Designing a nanobody against a Brevibacillus ATP-cone domain-containing protein

The target, an ATP-cone domain-containing protein from Brevibacillus (possibly a single domain of it): MSQETNRSLSDKFSAICRRAAEGDPVARAVKTITEALLEGRISEEQLRQISEVSKQEGVGAAYSLFIDFYKQSQPEEAS

The starting nanobody, numbered sequentially rather than by an antibody scheme: QVQLVESGGGLVQPRGSLRLSCAASGFTIITGIMSWYRQAPGKEREMVSTIIPFLFVTNYSDSVKGRFTISRDNAKNTVYLHMNSLKPEDTAVYYCNALLRGRDPWGQGTQVTVSS

Predicted starting complex, target first:
Amino acid sequence: MSQETNRSLSDKFSAICRRAAEGDPVARAVKTITEALLEGRISEEQLRQISEVSKQEGVGAAYSLFIDFYKQSQPEEAS
Amino acid sequence: QVQLVESGGGLVQPRGSLRLSCAASGFTIITGIMSWYRQAPGKEREMVSTIIPFLFVTNYSDSVKGRFTISRDNAKNTVYLHMNSLKPEDTAVYYCNALLRGRDPWGQGTQVTVSS
């Protein structure tokens, strides 16, 4: 959707985006959560919780929480 | 109204230190990606440091890594750039920038001059 947003983030975090493309899981977590924020996919309450976990336990734990939120909002499909 | 106002620039001796401030209004910094850029005379504007406040993640250009530290104070809605071990090549106008949903505001800049 927002190519301008993706390009601007890449410019600001080129090393992180490169490491994410190379498979670094921490870099992938940072990029994924940040893109979700900029696309409006993180509610205020979720942002607060993710931020507190990131502060206390680091980005890996924050990513796990973000994934839990994503699974709860995922349309379950007829699978 | 989204606005960024830089302050704290000035004249400093080599190997000196300086702290820049970027006060944000119209949005809460934890909802954005905050950056410092700089532009020296005759050069392209370049990224200096970026912070993702809500994740406590920071990034620095190679030219400032180890000498500069970006930080924030959520209560004051302000981002800081702590500059140490300053060199003449750090002389530039320093700009604060935010990447927000749908907006990419810039401040008007603050001059930093490192004289020999």
């Amino acid at each position: 959707m927002s190519q301008e947003t993706n390009r601007s983030l890449s410019d600001k975090f080129s090393a992180i985006c490169r490491r994410a493309a190379e498979g670094d899981p921490v870099a992938r977590a940072v990029k994924t959560i940040t893109e979700a924020l900029l696309e409006g996919r993180i509610s205020e309450e979720q942002l607060r919780q993710i931020s507190e976990v990131s502060k206390q336990e680091g980005v890996g734990a924050a990513y796990s929480l973000f994934i839990d939120f994503y699974k709860q909002s995922q349309p379950e499909e007829a699978s | 109204q989204v606005q960024l106002v830089e302050s704290g620039g000035g004249l400093v001796q080599p190997r000196g230190s300086l702290r820049l401030s970027c006060a944000a209004s119209g949005f809460t910094i934890i909802t954005g990606i905050m950056s410092w850029y700089r532009q020296a005379p005759g050069k392209e504007r370049e990224m200096v440091s970026t912070i993702i406040p809500f994740l406590f993640v920071t990034n620095y250009s190679d030219s400032v890594k180890g000498r500069f530290t970006i930080s924030r104070d959520n209560a004051k809605n302000t981002v800081y750039l702590h500059m140490n071990s300053l060199k003449p090549e750090d002389t530039a106008v320093y700009y604060c920038n935010a990447l927000l949903r749908g907006r990419d505001p810039w401040g008007q800049g603050t001059q930093v001059t490192v004289s020999s």

All structures and binding outcomes here came from computational prediction, and none was measured in an experiment.

Candidate 1. I33F likely disfavored complex formation, and by a wide margin. In the starting design, which served as the first parent, the binder's Ile33 in CDR1 lay against Phe13, Thr34 and Leu38 of the target. With phenylalanine there, the model could not settle on a reliable arrangement of the complex. Both side chains are hydrophobic, so the trouble was probably shape, with a rigid aromatic ring too bulky for the space. The parent was kept.

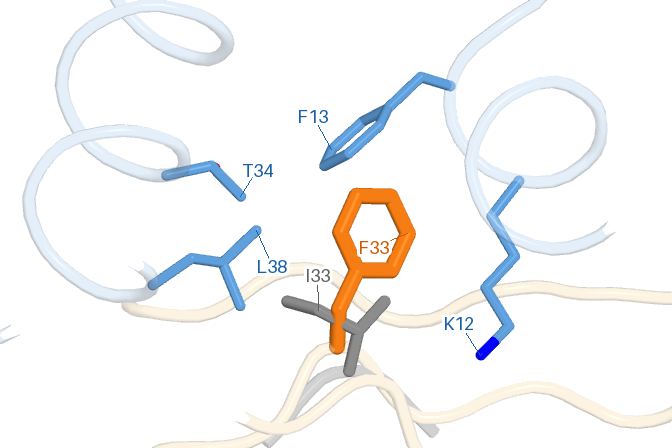
Close-up of I33F with the old side chain in gray, the new one in orange, and target residues Lys12, Phe13, Thr34 and Leu38 in blue. Here and below, any dashes link polar atoms that lie close in one sampled model; only those that persist from model to model count as bonds in the text.

Candidate 2. The predicted affinity of the G32S variant came out far behind the parent's. Gly32 in CDR1 had only grazed the target's Leu37, and serine made no lasting contact. Elsewhere, the binder's Thr31 and Ile52 picked up packing against target Leu47 and Val30, respectively. These contacts did not explain so large a drop. Glycine can adopt backbone angles that other residues find costly, and the loop may have depended on that. Gly32 stayed.

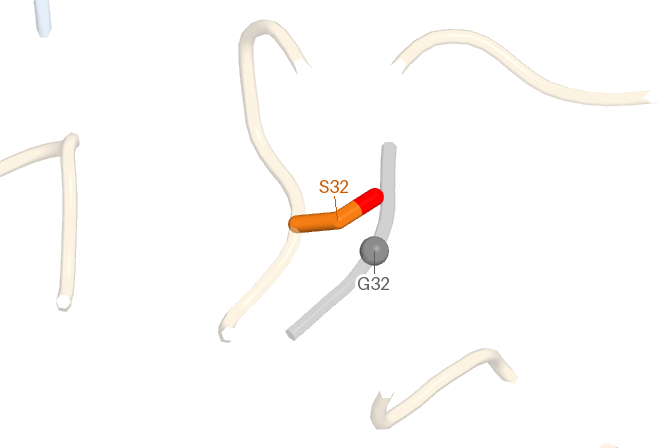
Close-up of G32S, with no target residue near enough to be drawn.

Candidate 3. The T31R form of the binder was predicted to grip the target more tightly. Thr31 in CDR1 had merely brushed target Leu37 and Leu47. Arginine formed a salt bridge with the target's Glu44, hydrogen-bonded to the backbone of its Ile42 and packed against its Leu47. The residue seemed well suited to this mixed surface, with a hydrocarbon stem for the leucine and a positive tip for the polar groups. Although binder Phe56 lost its packing on target Ser54, this candidate became the parent.

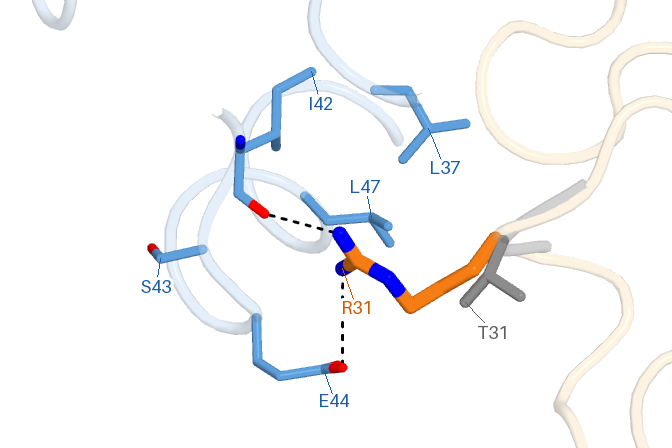
Close-up of T31R with target residues Leu37, Ile42, Ser43, Glu44 and Leu47.

Candidate 4. For L100R, the prediction was that binding held. Leu100 in CDR3 had been in marginal contact with target Thr5 and Leu38, and arginine kept only the light touch on Leu38. The binder's Leu55 also gained packing against target Val59. Swapping a hydrophobic side chain for a charged one at no apparent cost suggested that this position was largely exposed to solvent. The mutation was not carried forward.

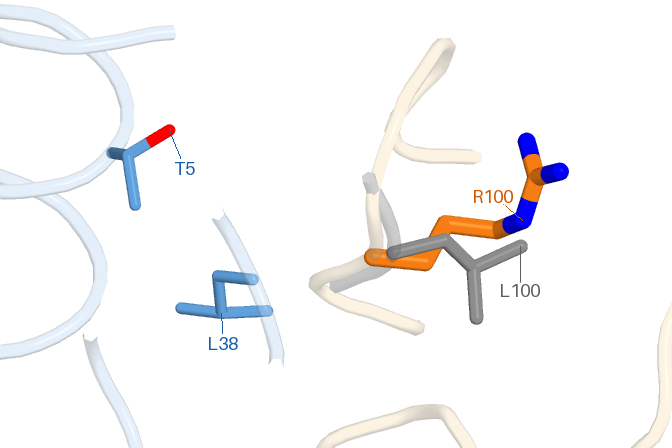
Close-up of L100R with target residues Thr5 and Leu38.

Candidate 5. With G102N, the modelled association with the target seemed to hold. Gly102 in CDR3 had skimmed Thr5, near the target's N-terminus. Asparagine can both donate and accept hydrogen bonds, but it found no steady partner on the target, and the faint contact it gave up apparently mattered little. The parent was unchanged.

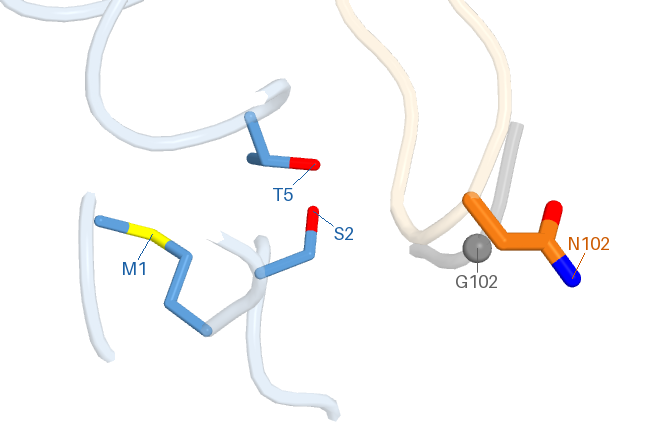
Close-up of G102N with target residues Met1, Ser2 and Thr5.

Candidate 6. After G102S, the computed interface was plausibly as stable as before. Serine likewise lost the glancing contact with target Thr5 and formed nothing durable in its place. The same substitution had been very costly in the predictions at binder position 32, so the two glycines apparently played different roles, and this one did not seem essential to its loop. The mutation was set aside.

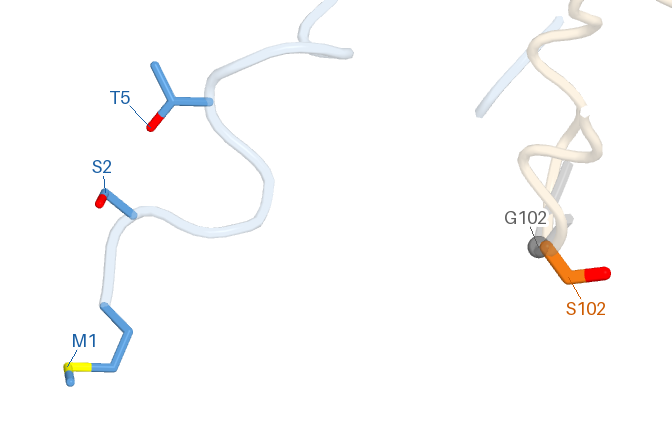
Close-up of G102S with target residues Met1, Ser2 and Thr5.

Candidate 7. R101N likely left complex formation unaffected. Arg101 in CDR3 had rested along the target's Leu38, Glu39 and Gly40, while the shorter asparagine reached only Leu38. Despite lying beside a glutamate, the arginine had formed no salt bridge with it, which may be why its charge and extra length were dispensable. The parent retained Arg101.

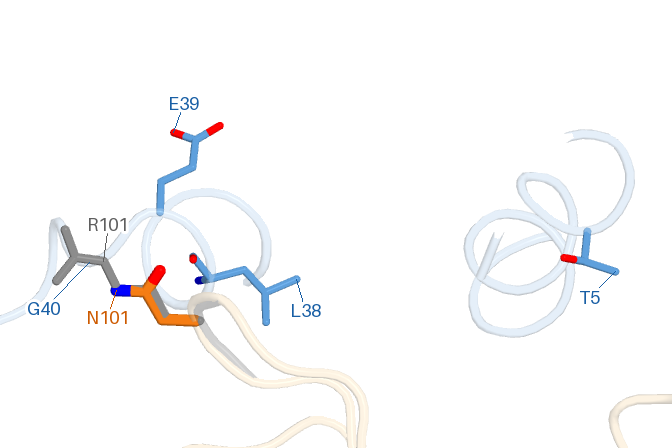
Close-up of R101N with target residues Thr5, Leu38, Glu39 and Gly40.

Candidate 8. Set against the parent, the expected affinity of the G102M variant came out even. Methionine offered a long, flexible, hydrophobic side chain, yet it too made no persistent contact where glycine had brushed target Thr5. With polar and nonpolar replacements behaving alike, binder position 102 probably had little to engage on the target. Glycine remained.

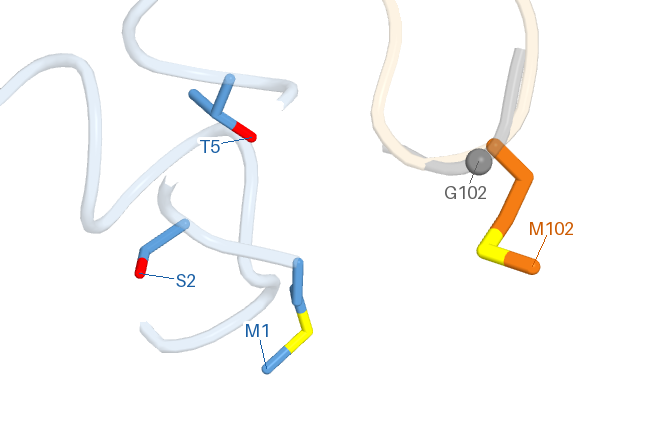
Close-up of G102M with target residues Met1, Ser2 and Thr5.

Candidate 9. The P53V form gripped the target more tightly in the prediction. Neither proline nor valine at this CDR2 position touched the target consistently. The visible change was next door, where binder Phe54 added packing against target Ser51. Proline restricts the backbone, so replacing it may have let the loop seat its hydrophobic tip better, though the contacts offered only thin support for that idea. This candidate, carrying T31R and P53V, became the parent.

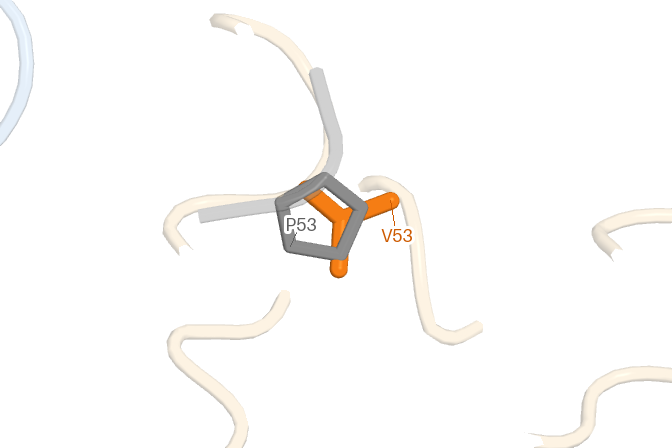
Close-up of P53V, with no target residue within drawing range.

Candidate 10. Under I33V, predicted binding held. In this parent the binder's Ile33 packed against target Thr34 and Leu38, and valine kept only Leu38. Binder Leu99 also lost contact with target Thr5. Valine is branched at the beta carbon like isoleucine but is one carbon smaller, so the site seemed to forgive a little empty space far more readily than the extra bulk of phenylalanine. Ile33 was retained.

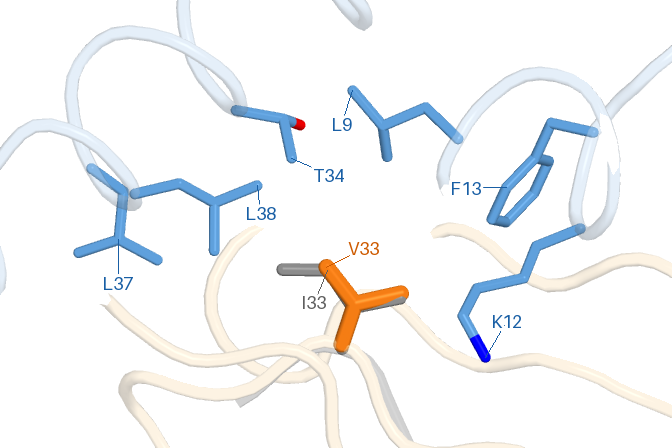
Close-up of I33V with target residues Leu9, Lys12, Phe13, Thr34, Leu37 and Leu38.

Candidate 11. With R31E, the predicted association seemed to deteriorate. Glutamate lost arginine's salt bridge to target Glu44 and its hydrogen bond to the Ile42 backbone, and it hardly reached target Leu37 and Leu47. Farther off, the binder's Tyr37, Met47 and Phe54 let go of target Asp11, Lys12 and Ile42, respectively, while its Leu55 and Phe56 gained contacts with target Val30 and Ser54. The lost arginine interactions were the likeliest cause, perhaps compounded by a negative charge near Glu44. Arg31 stayed.

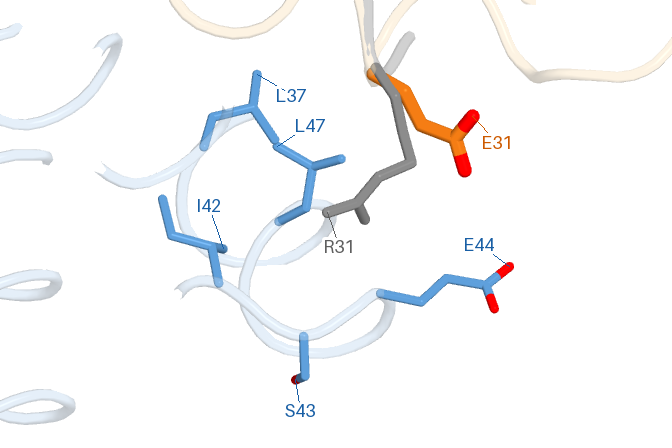
Close-up of R31E with target residues Leu37, Ile42, Ser43, Glu44 and Leu47.

Candidate 12. The modelled interface after R31S was plausibly less stable. Serine made neither the salt bridge nor the backbone hydrogen bond, and it only skimmed target Leu37 and Leu47, much as the original threonine had. Since a neutral residue also fell short, charge repulsion was not needed to explain a loss here. Arginine's reach and positive tip appeared to be useful in their own right, and the parent was kept.

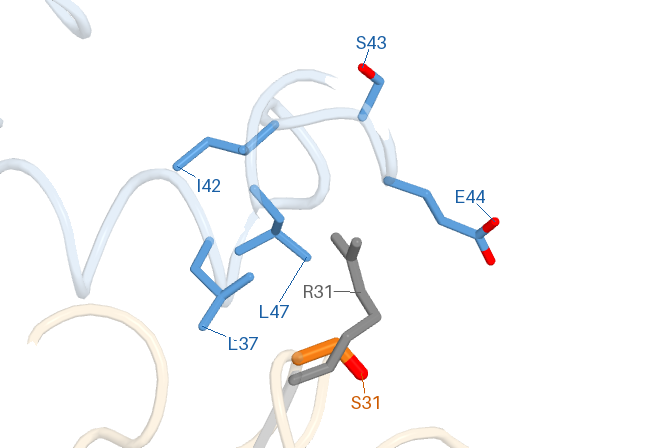
Close-up of R31S with target residues Leu37, Ile42, Ser43, Glu44 and Leu47.

Candidate 13. F54L likely made little difference to complex formation. Phe54 in CDR2 had packed against the target's Ile33, Leu37, Ile42, Leu47, Ile50 and Ser51. Leucine kept these contacts apart from Ile33 and Ile42, and its backbone hydrogen bond moved from target Ser51 to Ser54. Binder Leu55 lost its own bond to Ser54 but gained packing on target Val30, while the binder's Ile33 and Tyr37 released target Leu38 and Asp11, respectively. The pocket seemed to accept a sizeable hydrophobic group without requiring an aromatic ring. Phe54 remained in the parent.

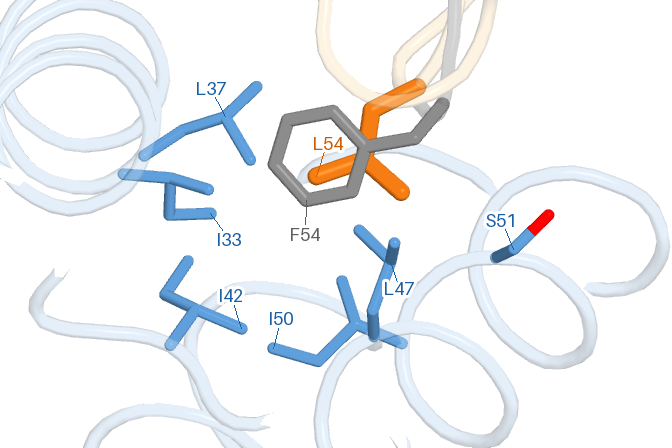
Close-up of F54L with target residues Ile33, Leu37, Ile42, Leu47, Ile50 and Ser51.

Candidate 14. The computed affinity of the L55I variant came out behind the parent's. Leu55 in CDR2 had packed against target Ile33 and Val59, with a backbone hydrogen bond to target Ser54. Isoleucine preserved that bond and the Val59 contact but leaned on Ser54 instead of Ile33, and the binder's neighboring Phe54 lost its packing on target Ser51. The two residues are isomers, so branching closer to the backbone probably cost some reach into the hydrophobic surface. The mutation was dropped.

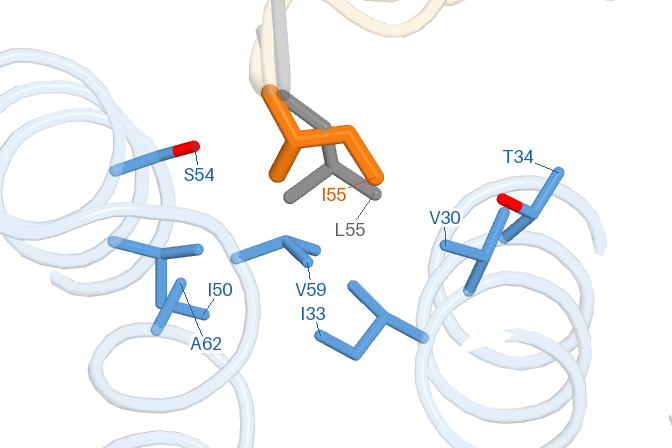
Close-up of L55I with target residues Val30, Ile33, Thr34, Ile50, Ser54, Val59 and Ala62.

Candidate 15. The T58F form was expected to grip the target about as tightly as the parent. Thr58 in CDR2 had just grazed the target's Phe13, and phenylalanine established no regular contact, while binder Leu99 slipped off target Thr5. Two nearby aromatic rings can pack well together, but this side chain probably pointed away from the target. Thr58 was retained.

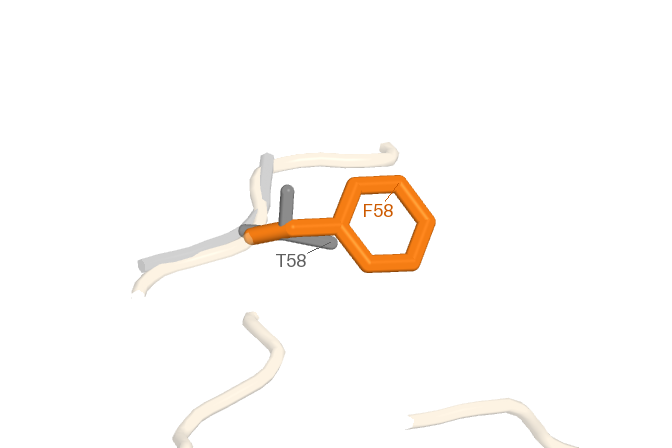
Close-up of T58F, with no target residue close enough to appear.

Candidate 16. In the case of D104E, predicted binding improved. Asp104 in CDR3 had barely reached the target's Ser8. Glutamate hydrogen-bonded to that serine and formed a salt bridge with target Lys12, which gave up its hydrogen bond to binder Ser35. The side chain's charge was unchanged, so the extra methylene presumably brought the carboxylate within range of both partners. This candidate became the parent, adding D104E to T31R and P53V.

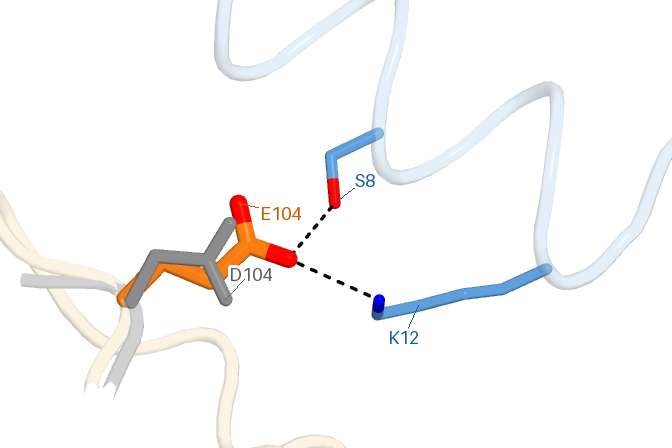
Close-up of D104E with target residues Ser8 and Lys12.

Candidate 17. With I33P, the modelled association seemed to deteriorate sharply. The binder's Ile33 had packed against target Lys12, Thr34 and Leu38, and proline kept only Thr34. Binder Arg31 also lost its hydrogen bond to the backbone of target Ile42, and binder Phe54 and Val57 came away from target Ile42 and Phe13, respectively. Because the smaller valine had been tolerated, size alone was an unlikely explanation. Proline's constrained backbone and missing amide hydrogen may have distorted CDR1 and shifted the surrounding interface. The parent was kept.

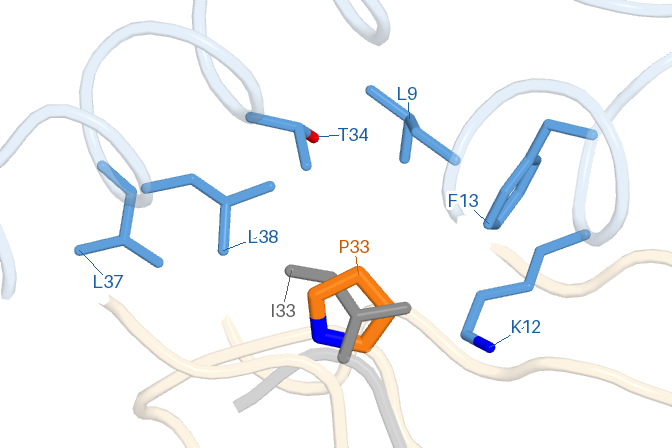
Close-up of I33P with target residues Leu9, Lys12, Phe13, Thr34, Leu37 and Leu38.

The best design overall was candidate 16, which combined T31R, P53V and D104E. It was predicted to bind far better than the starting nanobody, with a confidently modelled interface.

Its sequence: QVQLVESGGGLVQPRGSLRLSCAASGFTIIRGIMSWYRQAPGKEREMVSTIIVFLFVTNYSDSVKGRFTISRDNAKNTVYLHMNSLKPEDTAVYYCNALLRGREPWGQGTQVTVSS

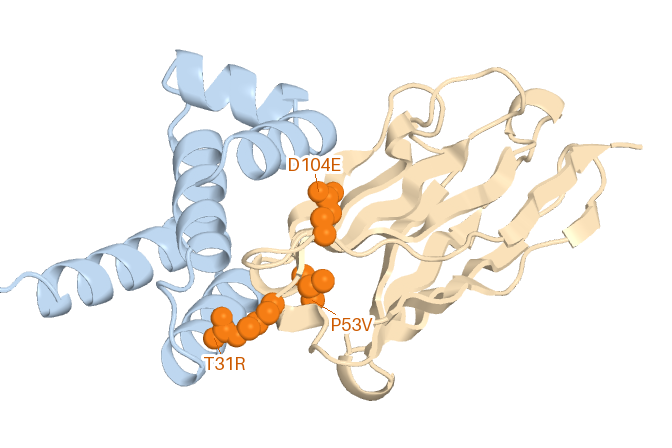
The whole final complex, with the target in pale blue, the binder in pale orange and the side chains that differ from the start as orange spheres.

For this target, the predictions favored a hydrophobic center with long charged side chains on either side. At the center, binder position 54 did equally well with phenylalanine or leucine against target Leu37, Leu47 and Ile50. Position 55 preferred leucine to isoleucine beside target Ile33, and binder position 33 suited a compact branched residue, isoleucine or valine, against target Leu38. Behind these contacts, the models preferred glycine at binder position 32 and valine at 53, possibly for the sake of loop shape.

On one side, the predictions favored arginine at binder position 31, reaching target Glu44 and the Ile42 backbone. On the other, they favored glutamate at 104, reaching target Ser8 and Lys12. That lysine was also engaged by the binder's Tyr37, Met47, Thr50, Asn59, Asn97 and Leu99, and the neighboring target Phe13 by binder residues including Ile52 and Val57, although none of these positions was tested by mutation.

The substitutions tried at binder positions 58, 100, 101 and 102 made little predicted difference. The ones the models argued against were a short or acidic side chain at 31, isoleucine at 55 and, most strongly, serine at 32 and phenylalanine or proline at 33.